A binder for this site on a STAS/SEC14 domain-containing protein from Zetaproteobacteria faces a mixed surface: it has to cover nonpolar side chains on neighboring helices while accommodating the polar and charged groups around them. All structures and binding outcomes here come from prediction, and none has been measured.

Target sequence: MAIERIFFREDNFVLTVIYGRLTNAEIGEHVIQMNREYAACSALVELADCRYLHDISALSSDGLMISAGMEKGQLRTAGSKGAIVVANDVVFGLARVYAAIAAQSRIDSRVYRDLDEAVDWLGMGHLKQAIHTEAEARNV

Starting minibinder, 63 residues: MTEHERKARTLRAMIAELRRMLGSPPRPFEGAYLDILLLANEIGSPDGVAEANELYDAYERAQ

Predicted structure:
């Protein structure tokens, strides 16, 4: 499993940790599950930590862009912020295109190279220790 | 010619086309950019990644 989610219910926030090897099917399934599980959560804030994503050989441009488009028209994304955190230049490029499409569905979507900066921008500074703990648990 | 050499030649051609598109973008720039990143990663070309990112930076500034 290359994608895991931790829901911080009281904060209306989801930490998504993406690691190892990722496929377009997994991204699509993640978005579908987010849309279904959090359908009633207005303006759900999401941080996708991709720092431990190492293998993108199974990704395609069309699949990535299609998955980003599936965030449109959702109560959870309308009025929300999204952040993607990355560790290398290839994943940075993938993330910036995803974020540009996702920004059409949200207030704003940004890419960061530093986890703490992303957390602060999302207004989740009080969760930094918990976010670091959960993210580091999936550093495999 | 090896498969690596063929792919590297394709990468150079794709980057040249992306650079040309900056002045006249009749096609989706994002898709072309992503295809370049994926190929550059596949053949291990950090220079290709850096050049593609530079072109996307220019694209973003023009938006």

At the start, the binder's second and third helices face the target.

Q: How does the starting design respond to L37F/L38H?

A: It is predicted to bind worse. On the binder's second helix, L37 covers target G93 and L94, and L38 meets target L59 and S60. Rigid rings may fit poorly here, but the variant has no reliable placement from which to judge.

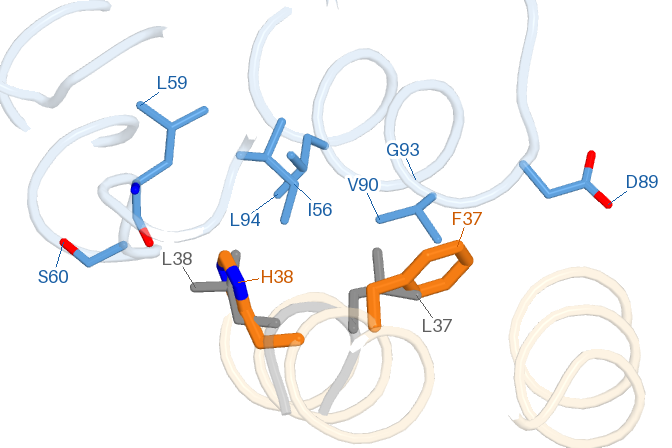
L37F/L38H near target L59, S60, G93 and L94, with old side chains gray, new ones orange and target residues blue. Here and below, any dashes link polar atoms that lie close in one sampled model; only those that persist from model to model count as bonds in the text.

Q: What does L37E/N41V do?

A: The pair is expected to hurt, and no dependable complex emerges. Glutamate would bring a charge against target G93 and L94, where shedding water is probably costly. Replacing binder N41, which touches target I56 and V90, may also contribute.

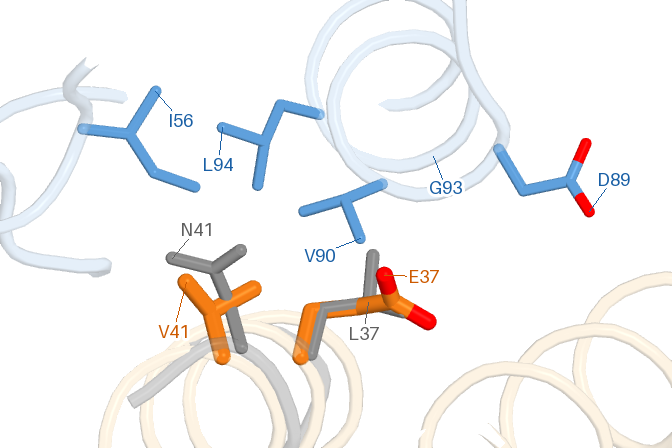
L37E/N41V beside target I56, V90, G93 and L94.

Q: How does L34H/L38F/N41E/E60I fare?

A: It is less likely to bind, by the model, and its position is uncertain. Binder L34 normally lies among target S61, L64, M65, L94 and V97, while E60 forms a salt bridge with target R96. Isoleucine cannot keep that bridge, though any of these mutations could be responsible.

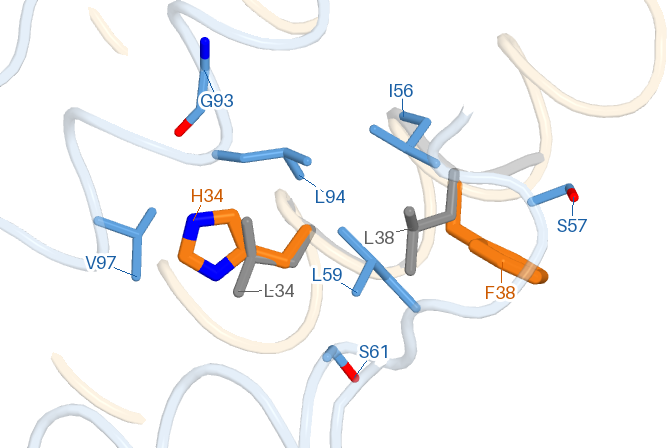
L34H and L38F overlaid on the earlier pose, near target L59, S61, L94 and V97.

Q: What follows from E30K/L34F?

A: It is predicted to be tolerated, with no clear gain, so the starting design stays. Binder K30 keeps the contact with target V97 and adds A100. F34 reaches target L59 and S60 but leaves M65, and binder D35 loses its hydrogen bond to target S61. Gains and losses may cancel.

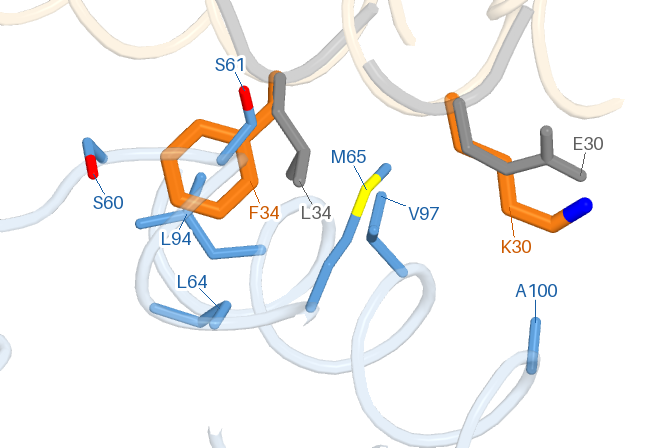
E30K/L34F with target S60, S61, M65, V97 and A100.

Q: What about L34F/V49G?

A: This combination is predicted to be damaging, leaving no convincing bound arrangement. Since F34 is tolerated alongside K30, suspicion falls on V49G. Glycine removes the side chain resting against target D89 and V90 and may loosen the binder's third helix.

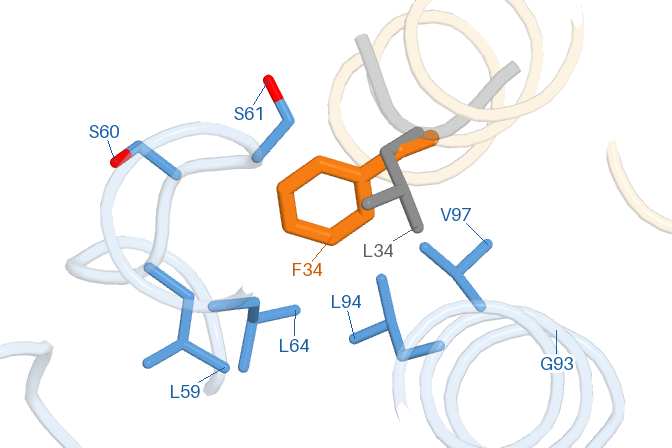
L34F among target L59, S61, L64, L94 and V97.

Q: What is the effect of L34P/N41R/V49L/N53H?

A: The variant is predicted to bind worse and cannot be placed with confidence. Proline may disrupt the binder's second helix, while the other mutations enlarge side chains facing target I56, D89 and V90. Their effects cannot be separated.

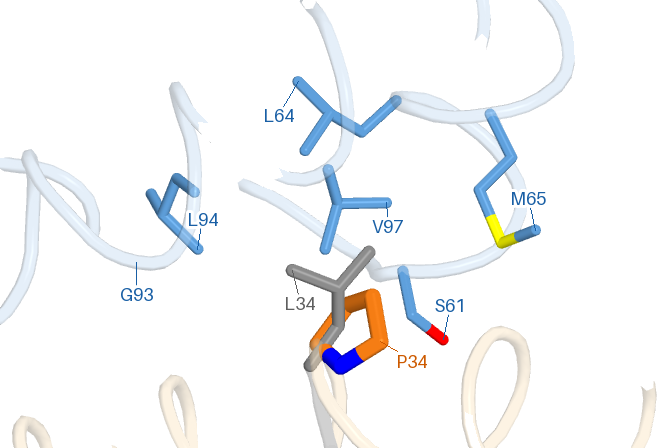
L34P overlaid on the earlier pose, near target S61, L64, M65 and L94.

Q: How does L34R/Y56R/D57L/E60D compare with the start?

A: It is expected to hurt, and its docking is unresolved. Binder Y56, D57 and E60 originally surround target R96. Removing D57's salt bridge and adding a nearby arginine could turn attraction into repulsion, while binder R34 would face largely nonpolar surroundings.

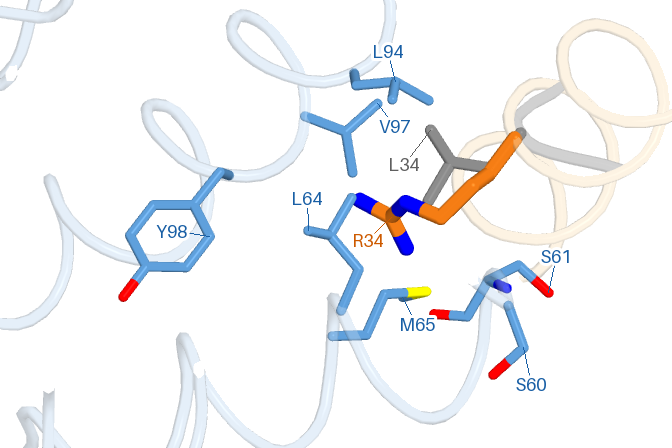
L34R overlaid on the earlier pose, near target L64, M65, L94 and V97.

Q: What happens with D35Q/L38I/N41M/V49H?

A: Binding becomes less likely, by the model. The mutations alter the hydrogen-bond partner of target S61 and the side chains covering target I56, L59, S60, D89 and V90. Poor shape matching is plausible, but there is no trustworthy pose to confirm it.

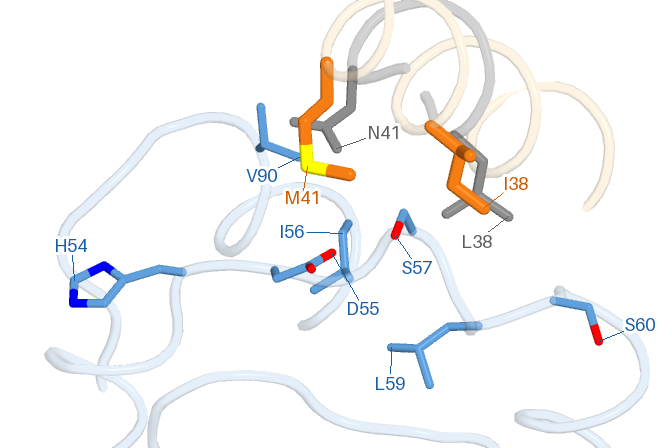
L38I and N41M near target I56, L59, S60 and V90.

Q: What does D35Y/L37V/N53S/Y56R bring?

A: It is predicted to be damaging, with no settled binding position. Valine may fall short of target G93 and L94, and serine may miss the hydrogen bond that binder N53 makes to the target's D89 backbone. Binder R56 could also repel target R96.

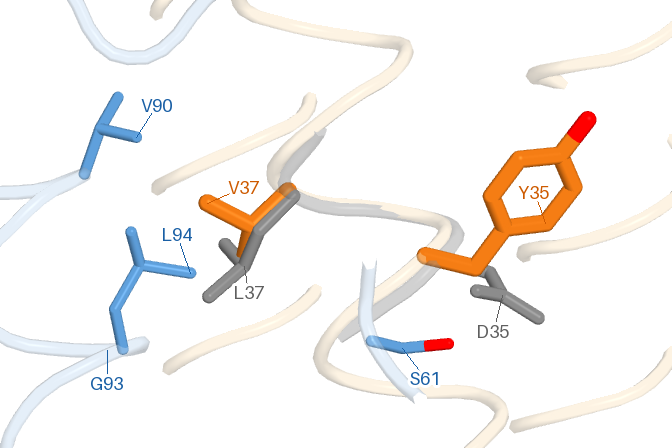
D35Y and L37V overlaid on the earlier pose, near target S61, G93 and L94.

Q: How does N41K/Y56E turn out?

A: Weaker binding is predicted, and the placement is unreliable. Although glutamate could attract target R96, it removes the ring lying against R96 and V97. Lysine meanwhile puts a charge near the target's nonpolar I56 and V90. Either could be costly.

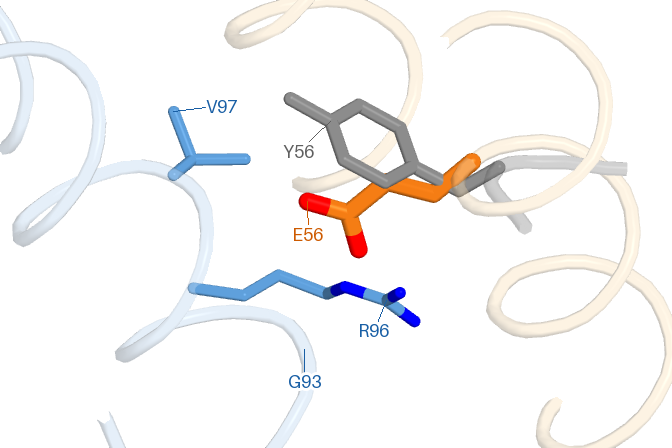
Y56E overlaid on the earlier pose, near target G93, R96 and V97.

Q: What is the result of L34A/N53H?

A: It is predicted to be advantageous and becomes the best design so far. Binder H53 keeps the hydrogen bond to the target's D89 backbone and adds another to that residue. A34 touches only target S61, so leucine's broad contact appears dispensable here. The added bond or a roomier fit around alanine could explain the gain, but neither mutation is tested alone.

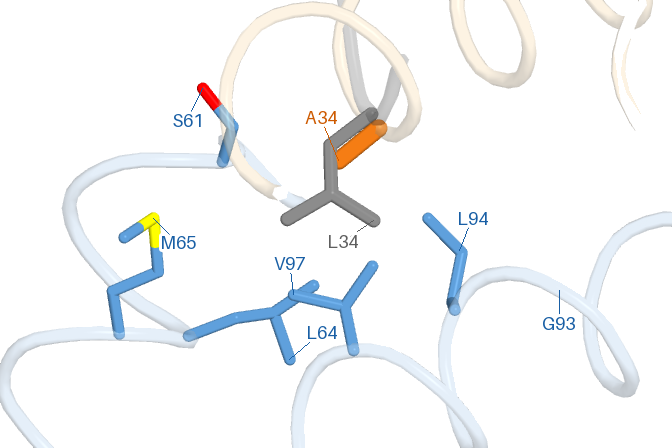
L34A facing target S61, L64, M65, L94 and V97.

Q: With A34 and H53 carried forward, what does G31F/D57Y do?

A: It is expected to hurt, yielding no credible pose. Binder G31 only grazes target S61 and M65, and phenylalanine may be too large for that gap. D57Y also gives up the salt bridge to target R96.

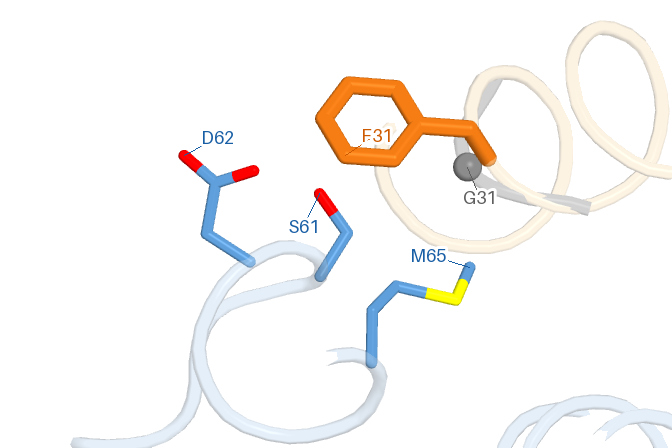
G31F beside target S61, D62 and M65.

Q: How does E17R/R27N/G31A/Q63R fare?

A: It is predicted to bind far better, and all four mutations join the best design so far. Where binder R27 has no steady partner, N27 rests against target M65 and hydrogen-bonds to Q104. A31 also settles against M65. Elsewhere, binder E30 reaches target A100 and binder Y33 hydrogen-bonds to target R96, although H53 loses its added bond to target D89.

Binder positions 17 and 63 make no lasting contact before or after. The gain therefore plausibly comes from extending the interface at 27 and 31, perhaps aided by alanine's preference for helices, though no mutation is isolated.

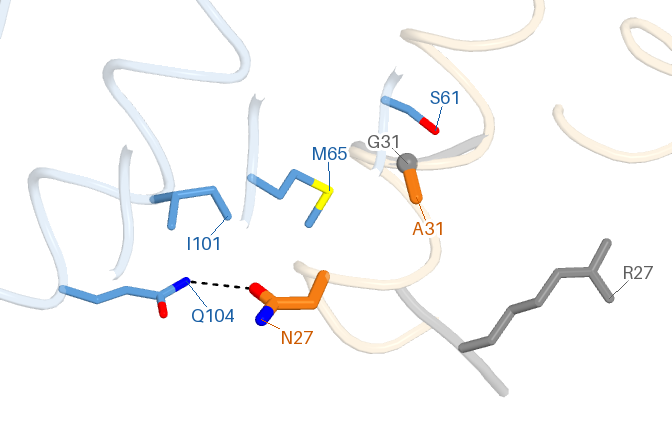
R27N and G31A with target S61, M65, I101 and Q104.

Q: On this new background, what does E30L/A31L change?

A: Predicted binding stays about the same, and neither mutation is kept. Binder L30 covers target V97 and A100 as glutamate does, suggesting that charge matters little there. L31 touches target S61 as well as M65, without evident benefit.

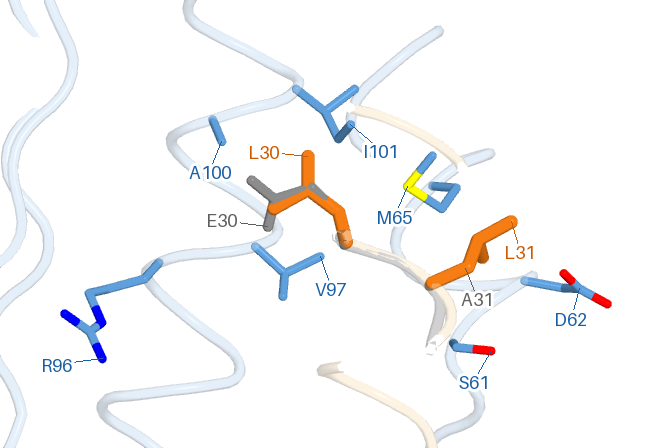
E30L/A31L near target S61, M65, V97 and A100.

Q: What about N41S/Y56F?

A: The variant is predicted to bind worse. The shorter binder S41 retains target V90 but loses I56, while F56 still lies against target R96. The lost reach is the visible explanation, though tyrosine's missing hydroxyl may matter too.

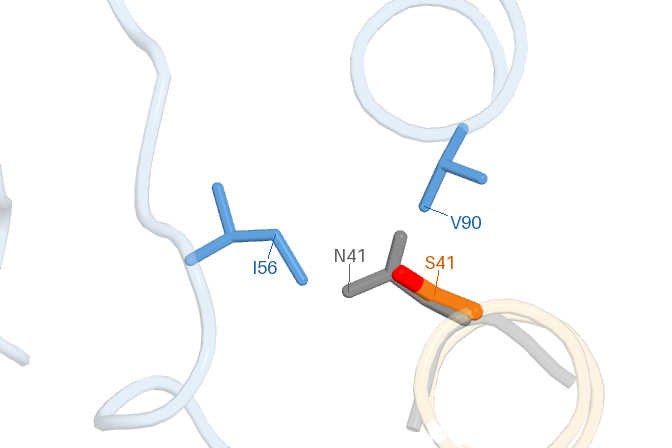
N41S beside target I56 and V90.

Q: What follows from E30R/L37K/D57E/E60H?

A: It is predicted to be severely damaging, with no reliable complex. Lysine puts a charge where binder L37 covers target G93 and L94, making it a likely culprit. The changes at binder 30, 57 and 60 could also disturb the charge pairing around target R96.

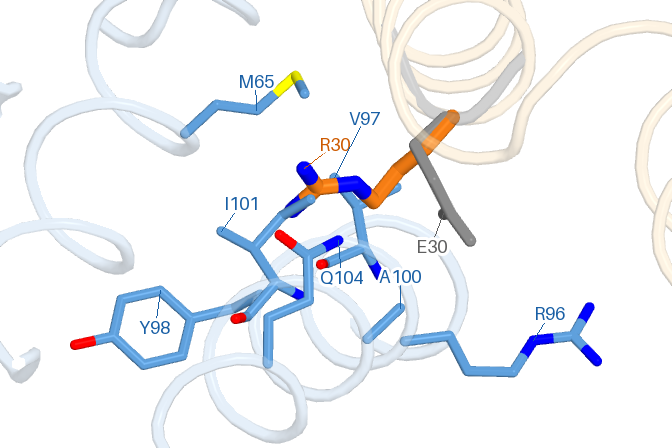
E30R overlaid on the earlier pose, near target M65, R96, V97 and A100.

Q: How does the design respond to E30Y/V49T?

A: Both together are predicted to be tolerated, but bring no clear advantage and are not retained. Binder Y30 adds target M65 to its V97 and A100 contacts. T49, similar to valine in shape, stays against target D89 and V90, and binder H53 regains its extra bond to D89. More contacts need not improve a prediction.

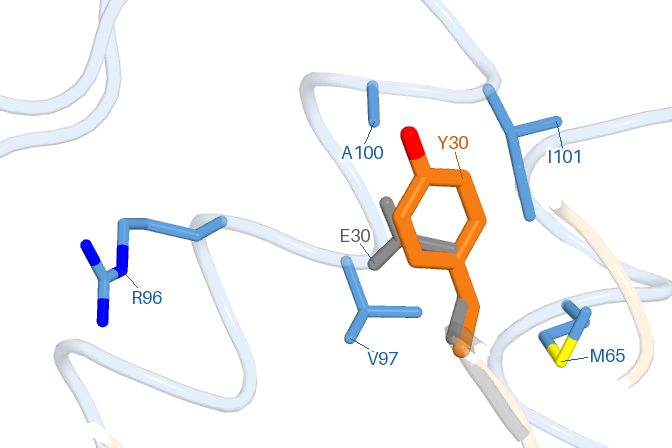
E30Y with target M65, V97 and A100.

Q: What is the effect of L37M/H53Y?

A: It is expected to hurt. Binder M37 keeps target G93 and L94 and adds V90, while Y53 keeps the backbone bond and leans on target D89 and F92. However, binder V49 loses target D89 and V90, and Y33 loses its bond to target R96. The new side chains may displace their neighbors.

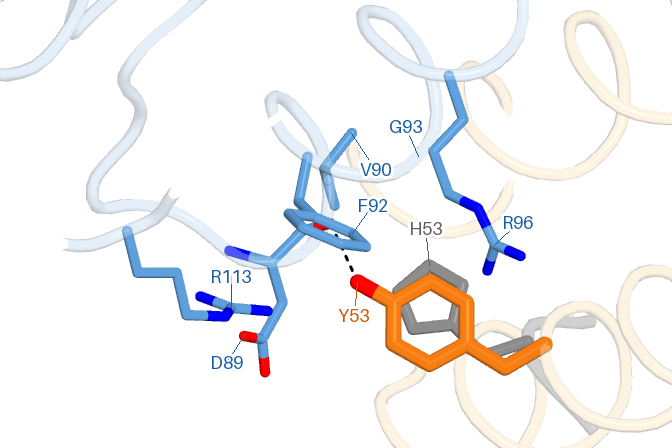
H53Y near target D89, V90, F92 and R96.

Q: What happens with Y33N/L38S?

A: The variant is far less likely to bind, by the model, and has no well-defined pose. Binder Y33 covers target G93 and V97 and hydrogen-bonds to R96, while L38 meets target L59, S60 and L94. Small polar replacements probably strip away much of this buried surface.

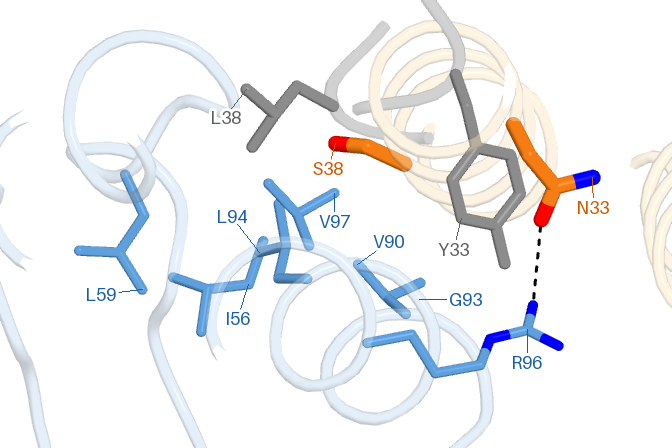
Y33N/L38S near target L59, G93, L94, R96 and V97.

The best design overall carries E17R/R27N/G31A/L34A/N53H/Q63R and is predicted to bind far better than the start, with a confidently modelled interface.

Final sequence: MTEHERKARTLRAMIARLRRMLGSPPNPFEAAYADILLLANEIGSPDGVAEAHELYDAYERAR

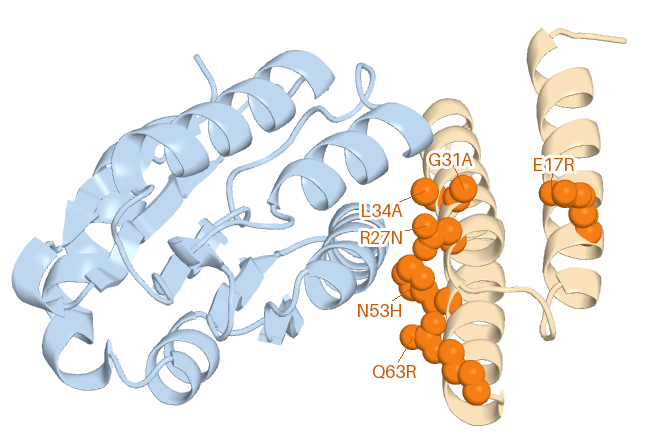
The final complex, with the target pale blue, the binder pale orange and side chains that differ from the start as orange spheres.

The predictions favor a binder with a largely nonpolar center: Y33, L37 and L38 over target G93, L94, V97 and the L59–S60 loop. Around it, they favor alanines at binder 31 and 34, N27 reaching target M65 and Q104, D35 bonding to target S61, and N41 spanning target I56 and V90. On the third helix, they favor a valine-sized residue at 49 and histidine at 53 beside target D89, with Y56 and an acidic D57 against target R96. Binder position 30 accepts varied side chains.

Since every variant combines mutations, the cautions are inferences. The predictions argue against charge at binder 37, small polar residues at 33 and 38, proline at 34, glycine at 49, and giving up the ring or salt bridge beside target R96.